Designing a minibinder against TVG1372228 from Thermoplasma volcanium

A proline set in a helix marks the binding site on TVG1372228, a protein from Thermoplasma volcanium. To one side lies a hydrophobic surface of methionine, leucine and phenylalanine, and around it sit charged residues. Our binder is a 66-residue miniprotein that lays two helices across this site. All structures here are models, so every effect on binding is a prediction and not a measurement.

Target sequence: MMEEYEILRNTVREFANKEIENISKDIEIKGIPDTLVLKLGAQGFLAATAPQEKGGSGLDELGYIIVLEELSRVSPSVAMKVFLTNFYLQLNPDDDVNYIASGKKRVSVAFPDYYARGKSGKVEVSAGKINATKENVINANVEAIALTDGKDVYAVSKE

Starting binder: NKETLKKLIDSAEAFKDALEEAAEEYEEEASDSDDDESEELLERVDELIEFVDEFIDFLKEAYDEQ

A model of the two together, with the target as the first chain:
Amino acid sequence: MMEEYEILRNTVREFANKEIENISKDIEIKGIPDTLVLKLGAQGFLAATAPQEKGGSGLDELGYIIVLEELSRVSPSVAMKVFLTNFYLQLNPDDDVNYIASGKKRVSVAFPDYYARGKSGKVEVSAGKINATKENVINANVEAIALTDGKDVYAVSKE
Amino acid sequence: NKETLKKLIDSAEAFKDALEEAAEEYEEEASDSDDDESEELLERVDELIEFVDEFIDFLKEAYDEQ
């Protein structure tokens, strides 16, 4: 049990040092490259707690937190991507788990209007101005996907 | 499902703690150097912490409705 978590921590730390640390500042400016999203999926981080029979890694909560801790140390944006993807899958456990887990289907979660009037911190898109981006640089090849938890439905545009 | 919401809340709080530790590390780096990149990382992580806080508030509200 303890040995298994130590192996996991070393694995995530090695991945982060090898694939993320040297581009972490570019990630914060330009967003997460598609190739890195696929690598995150191949490691099993995008669907960490999802059951293995559905394509996930089947980690318990401690293992999942270890993944988040190690990724946060090198790139808060990568850690956030892993967090939001796992969040989506826990709310929608029967959605396209295989595609989401592999990184081929990119998902995110946005606030309901009740809570924050739909504010997400991104630049508002007005009529005639699409995909405007400010200090929260969003990679142009990042796709917006409609998200739902069964009660709240969001139309997520391509921003 | 209340059990799922509790797990999400616990995970979000742990993630927030991890981001706060990263922010302290970035703050020390920005304080020790004139490097604008460290300051930008600190601003970014602070934005993400606020984002996670809003997620936590949303989840706790949904949990109470169950």

Each mutant is made from, and compared with, the working design, meaning the best binder so far. Mutations always refer to the binder.

1. The predicted interaction between the target and the L19M+V52W mutant suffers badly. Binder Leu19, in the first helix, normally rests on target Pro76, while binder Val52, in the second, just grazes target Met80. The mutant has no reliable bound model. Tryptophan may be too bulky here, but there are no contacts to test that idea. The starting binder remains the working design.

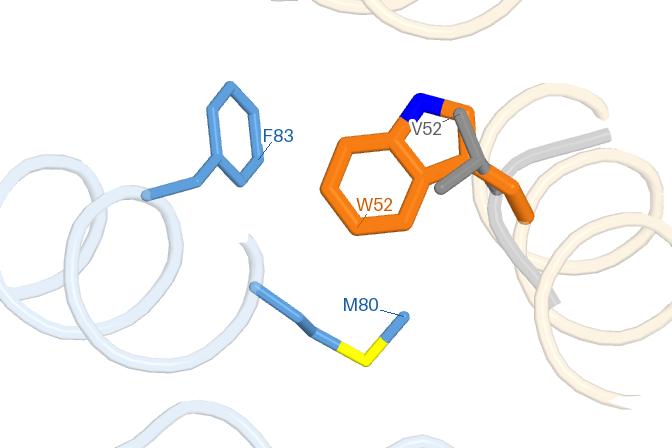
V52W near target Met80 and Phe83, with the old side chain in gray, the new one in orange and target residues in blue. In every panel, a dashed line is a polar contact in that particular model; a bond that most other predictions lack is treated as absent in the text.

2. A14Y+F51M+F58V likely makes the binder neither tighter nor looser. Binder Tyr14 meets target Ile65, as alanine did. In the second helix, Met51 keeps target Met80 but trades Leu84 and Phe111 for Ile138, and Val58 shifts from target Pro112 to Phe111. One set of hydrophobic contacts seems to substitute for another, and the mutations are not kept.

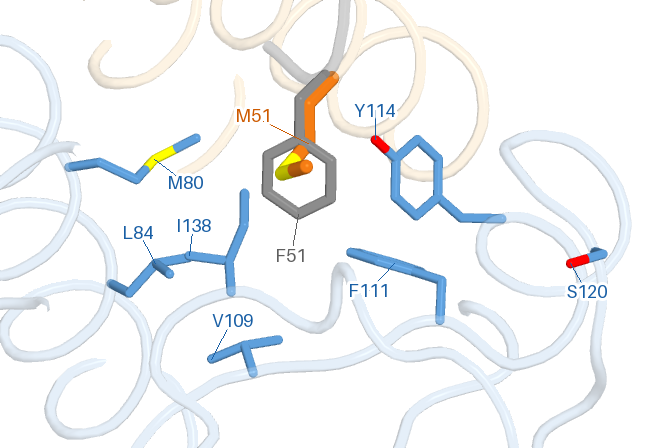
F51M among target Met80, Leu84, Phe111 and Ile138.

3. Should the binder carry A18V+F51M, its predicted affinity holds roughly steady. Binder Val18 lies against target Glu69, just as alanine did. Binder Met51 only brushes target Met80, giving up the phenylalanine's contacts with Leu84 and Phe111 at little apparent cost. This suggests that position 51 need not be aromatic. The working design is unchanged.

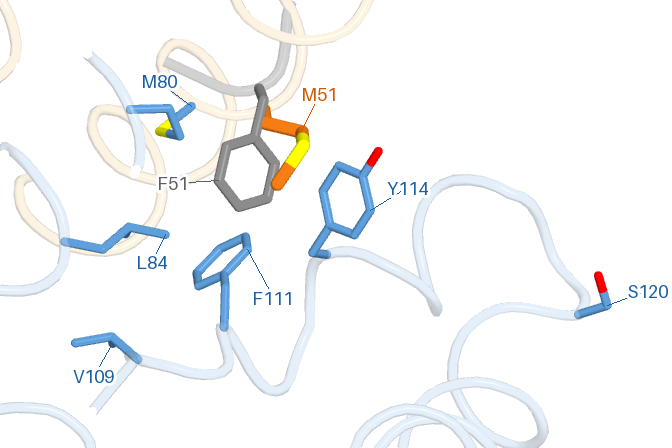
F51M beside target Met80, Leu84 and Phe111.

4. Carrying L8V+L19V+L59M, the binder forms a weaker modelled interaction than the working design. Binder Leu8 spans target Phe87, Gln90 and Leu91, whereas the shorter valine reaches only Phe87. Binder Val19 and Met59 keep their respective target partners, Pro76 and Phe87. Lost reach at position 8 is a plausible cause, though a salt bridge from binder Glu37 to target Lys25 also disappears. The mutant is dropped.

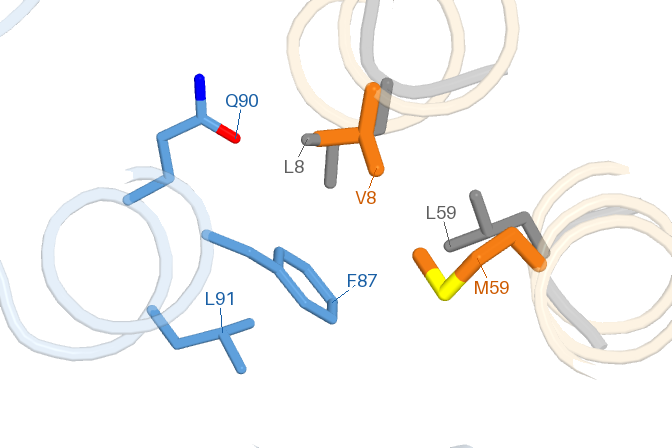
L8V and L59M near target Phe87, Gln90 and Leu91.

5. One would expect the T4V+S11Q mutant to bind more tightly. Binder Ser11 hydrogen-bonds to target Glu61. The longer glutamine keeps that bond, adds one to target Gln90, and lies along Glu61 and Tyr64, its amide being able both to donate and to accept. Binder Val4 skims target Gln90, as threonine did, and now Leu91 too. Gln11 looks the likelier contributor, though it is not tested alone. This becomes the working design.

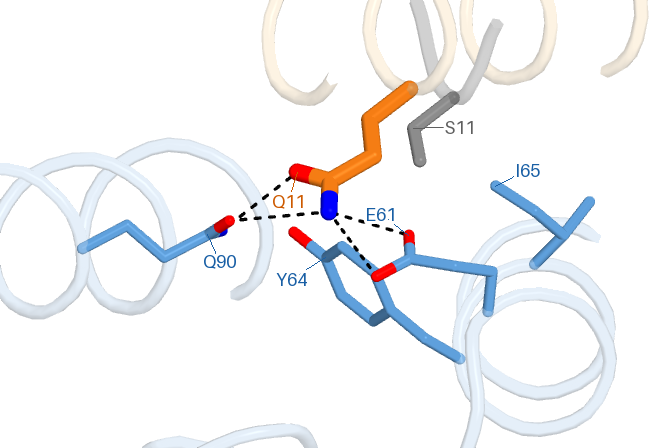
S11Q with target Glu61, Tyr64, Ile65 and Gln90.

6. Relative to the working design, A14G+E37V+E54A seems to favor complex formation in the models. Binder Gly14 all but loses target Ile65, Val37 stays against target Lys25, and Ala54 settles on target Phe111 where glutamate only grazed Tyr114. Binder Arg44 also gains contact with target Pro76. Removing two acidic side chains may let the second helix sit closer, but the credit cannot be divided. All three mutations are carried forward.

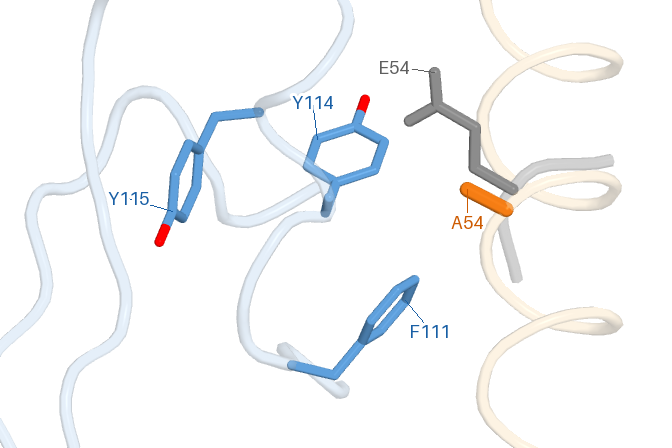
E54A near target Phe111, Tyr114 and Tyr115.

7. The computed interaction of the F15L+A18P mutant with the target suffers severely. Binder Phe15 fills a hydrophobic pocket formed by target Leu68, Ala79, Met80 and Phe83, and leucine retains only Phe83. Binder Pro18 touches target Glu69 and Ser72, but proline lacks the backbone NH that a helix needs. An underfilled pocket and a strained first helix could both contribute. Neither mutation is kept.

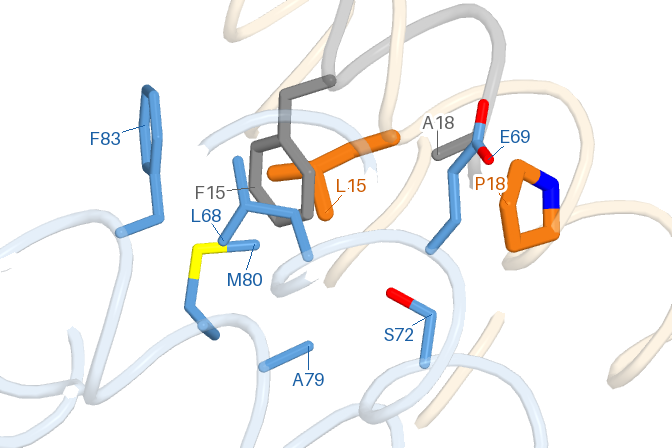
F15L and A18P facing target Leu68, Glu69, Ser72, Ala79, Met80 and Phe83.

8. E25D+Y26A likely makes a looser binder than the working design. In the first helix, binder Glu25 forms a salt bridge with target Arg73. Binder Tyr26 lies against target Arg73 and Pro76 and hydrogen-bonds to the backbone of Ser72. Neither replacement holds a lasting contact, presumably because both are too short, and the mutant is set aside.

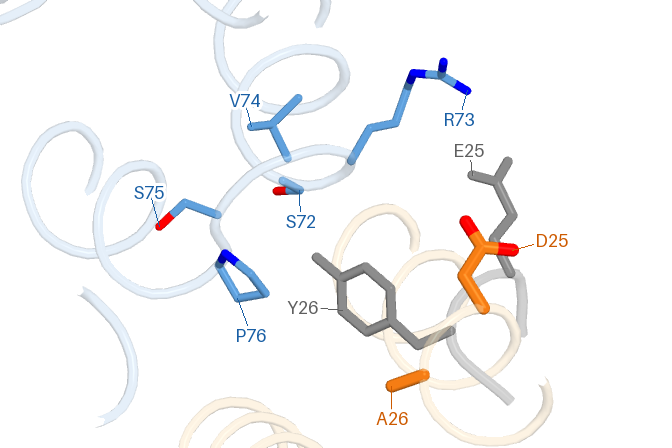
Y26A and E25D beside target Ser72, Arg73 and Pro76.

9. Should the binder carry Y26N+L41H+F58V, its affinity is predicted to fall. Binder Asn26 is polar but makes none of the tyrosine's contacts. Binder His41 only skirts target Ser24 and Val74, where leucine sat against Ser24 and Glu28, and binder Val58 leaves target Phe111 and Pro112. Since F58V was tolerated in mutant 2, suspicion falls more on the other two mutations. The working design stands.

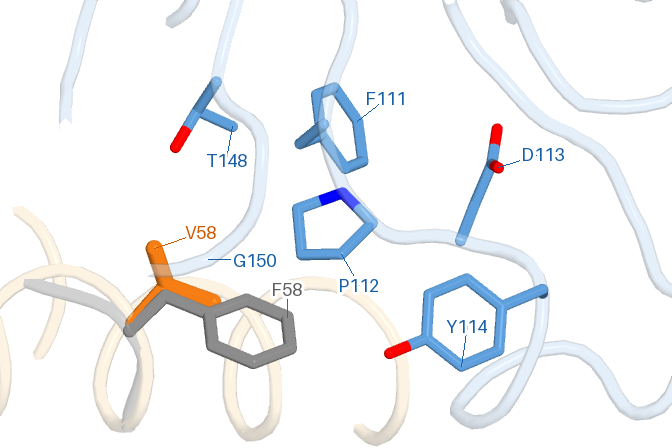
F58V near target Phe111, Pro112, Thr148 and Gly150.

10. Carrying F15Y+E47W, the binder forms a much weaker predicted interaction. Binder Tyr15 keeps the phenylalanine's pocket contacts and adds hydrogen bonds to the backbone of target Pro76 and Met80. Binder Trp47 meets target Asn136, where glutamate only brushed Arg117. These contacts do not explain the loss. Burying a hydroxyl in a snug, oily pocket may cost more than its bonds repay, or the tryptophan may be responsible. Both are discarded.

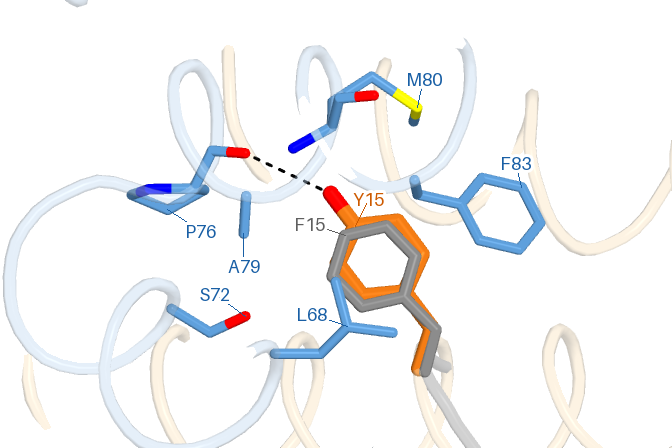
F15Y among target Leu68, Pro76, Ala79, Met80 and Phe83.

11. One would expect the K7I+A12V+R44M mutant to bind far more weakly. Binder Ile7 nearly loses the lysine's contact with target Glu61, while binder Val12 stays on target Phe83. In the second helix, Met44 still lies against target Glu28 and Pro76, but cannot form the arginine's salt bridge to Glu28 or its hydrogen bond to Ser77. Losing those polar links is the likeliest explanation. The mutant goes no further.

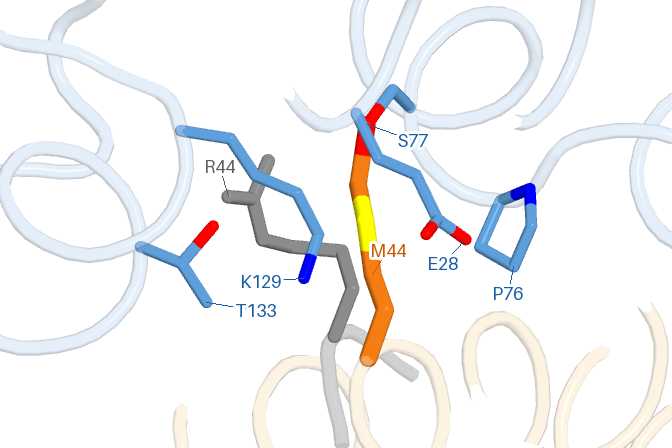
R44M beside target Glu28, Pro76 and Ser77.

12. In the models, A12I+F58P seems to leave complex formation essentially unaffected. Binder Ile12 extends the alanine's contact with target Phe83 to Phe87, and binder Pro58 keeps target Phe111 but releases Pro112. Proline may be tolerated because it falls near the end of the second helix. The room for isoleucine also argues against Val12 as the problem in mutant 11. Neither mutation is adopted.

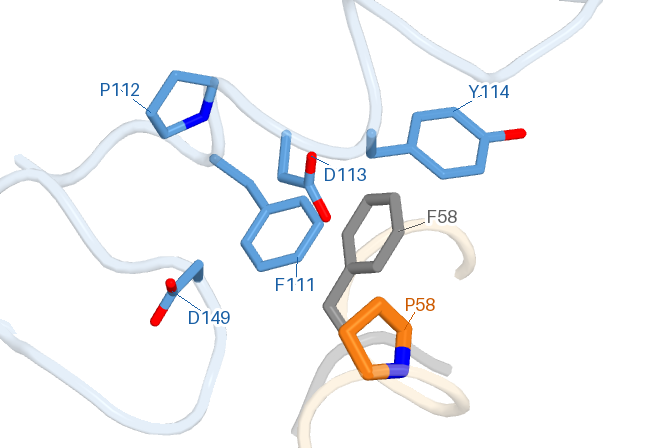
F58P near target Phe111, Pro112 and Asp113.

13. The predicted interaction between the target and the E50V+F58I mutant is about the same. Binder position 50 makes no lasting target contact as either glutamate or valine. Binder Ile58 keeps target Pro112 and lets go of Phe111, which suggests that the full aromatic ring adds little at this edge. The working design stays as it is.

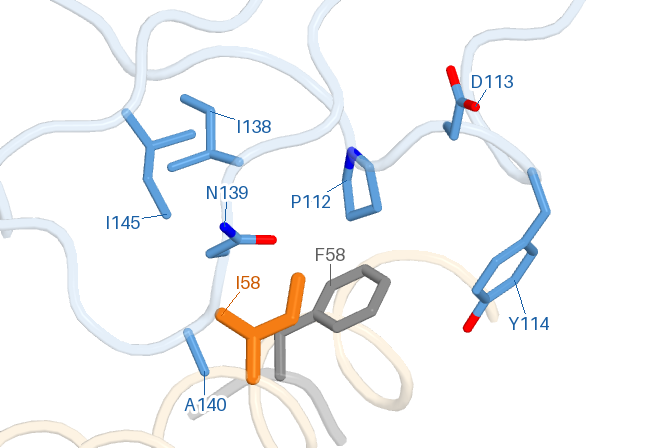
F58I near target Pro112, Asp113 and Tyr114.

14. F15T+A18N likely makes the binder much looser. Small, polar Thr15 on the binder reaches only target Phe83, abandoning Leu68, Ala79 and Met80. Binder Asn18 adds target Ser72 to the alanine's contact with Glu69, but binder Glu25 loses its salt bridge to target Arg73. The resemblance to mutant 7 points to the vacated pocket, although position 18 changes in both. The mutations are dropped.

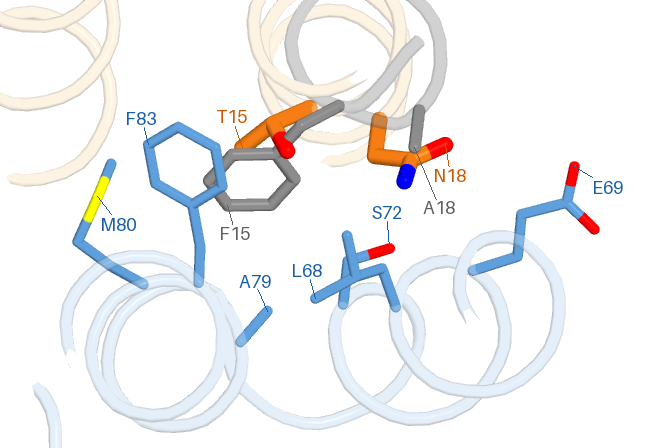
F15T and A18N facing target Leu68, Glu69, Ser72, Ala79, Met80 and Phe83.

15. Should the binder carry K7Q+F58R, its computed affinity stays about level. Binder Gln7 gives up the lysine's contact with target Glu61. Binder Arg58 keeps target Phe111 and exchanges Pro112 for a salt bridge with Asp113. Exposed salt bridges compete with water, which may be why this one brings no net gain. The mutant is not retained.

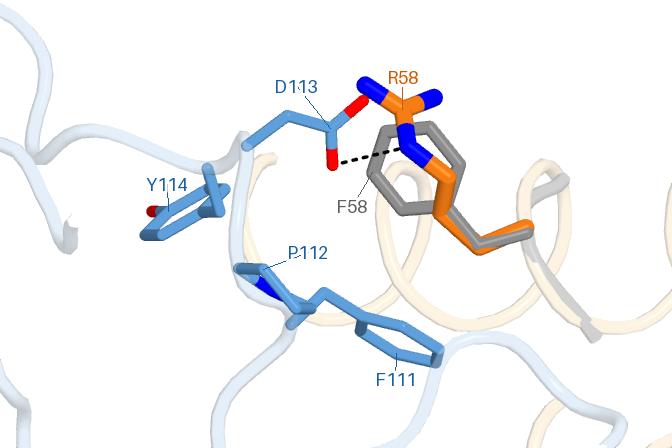
F58R with target Phe111, Pro112 and Asp113.

16. Carrying Y26F+L41E, the binder forms a weaker modelled interaction. Binder Phe26 still covers target Pro76 but loses Arg73 and, having no hydroxyl, the bond to the Ser72 backbone. Binder Glu41 trades target Ser24 for Lys25 and remains beside Glu28, putting a negative charge where leucine was neutral. Either change could account for the decline, and neither is kept.

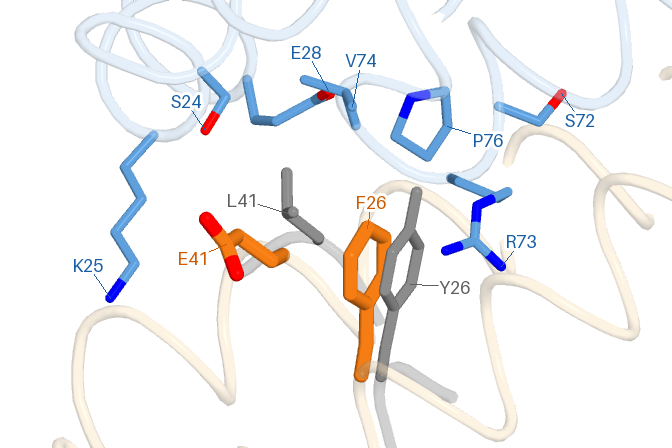
Y26F and L41E near target Lys25, Glu28, Ser72, Arg73 and Pro76.

17. One would expect the F51I+A62L mutant to bind more tightly. Binder Ile51 keeps target Met80, Phe111 and Ile138 while releasing Tyr114, and binder Leu62 loses the alanine's contact with target Gly150. Nearby, binder Val52 now engages target Met80 and binder Phe55 gains target Leu84. The compact, branched isoleucine may let its neighbors settle in, though Leu62 could help indirectly. This becomes the working design.

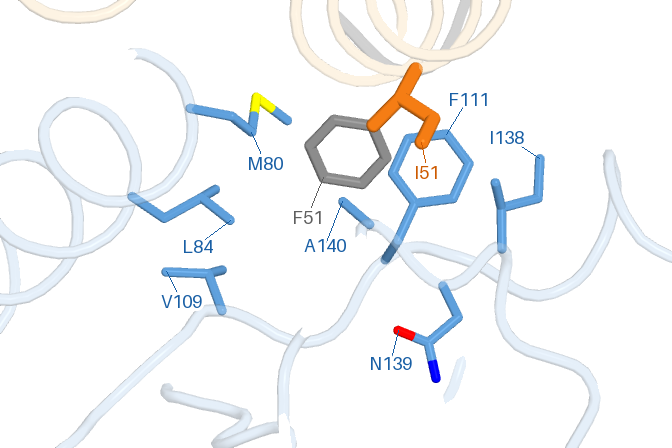
F51I among target Met80, Leu84, Phe111 and Ile138.

18. Relative to the working design, Y26N+E39A seems to strongly disfavor complex formation in the models. Binder Asn26 again loses the tyrosine's contacts with target Ser72, Arg73 and Pro76, and binder Arg44 also slips off Pro76. Binder position 39 has no lasting target contact before or after, so the missing tyrosine is the more probable cause. The mutant is discarded.

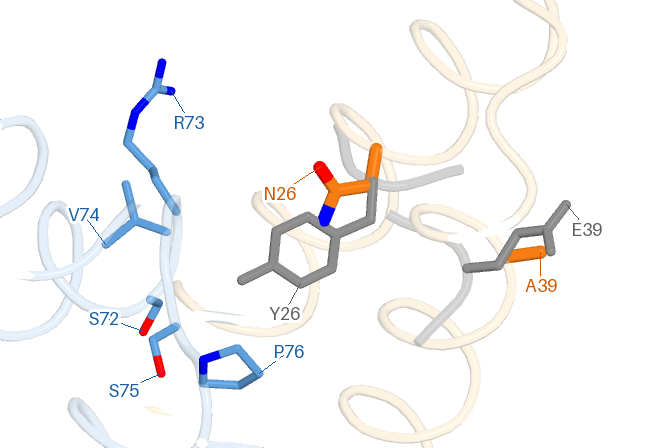
Y26N and E39A, with target Ser72, Arg73 and Pro76.

The best design overall is mutant 17, which carries T4V+S11Q+A14G+E37V+F51I+E54A+A62L. It is predicted to bind far better than the starting binder, and its interface is modelled with confidence.

Final binder: NKEVLKKLIDQAEGFKDALEEAAEEYEEEASDSDDDVSEELLERVDELIEIVDAFIDFLKELYDEQ

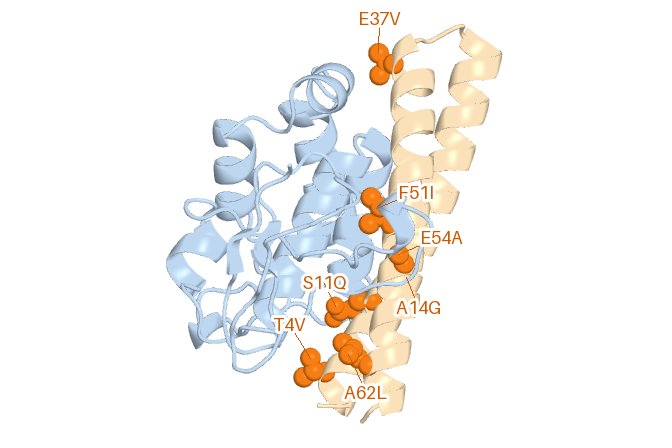
The final complex, with the target in pale blue, the binder in pale orange and side chains that differ from the start as orange spheres.

The predictions favor a hydrophobic center flanked by polar side chains long enough to reach their partners. At the center, they favor phenylalanine at binder position 15, in the pocket of target Leu68, Ala79, Met80 and Phe83. Binder Leu8 and a branched Ile51 suit the adjoining surface. Binder Leu48 and Phe55 also cover it, but are never varied.

Around target Pro76, the models favor binder Tyr26, with its ring for contact and its hydroxyl for the Ser72 backbone, along with a nonpolar Leu41 and a positive Arg44 facing target Glu28. At the other flank, they favor binder Gln11 linking target Glu61 and Gln90. Binder positions 12, 14 and 58 appear permissive.

The predictions discourage smaller or hydroxyl-bearing residues at binder position 15, replacing Tyr26, removing the charge at 44, polar residues at 41, shortening Leu8 and, more tentatively, bulk at 52. Every mutant combines several mutations, so each preference for a single position remains an inference.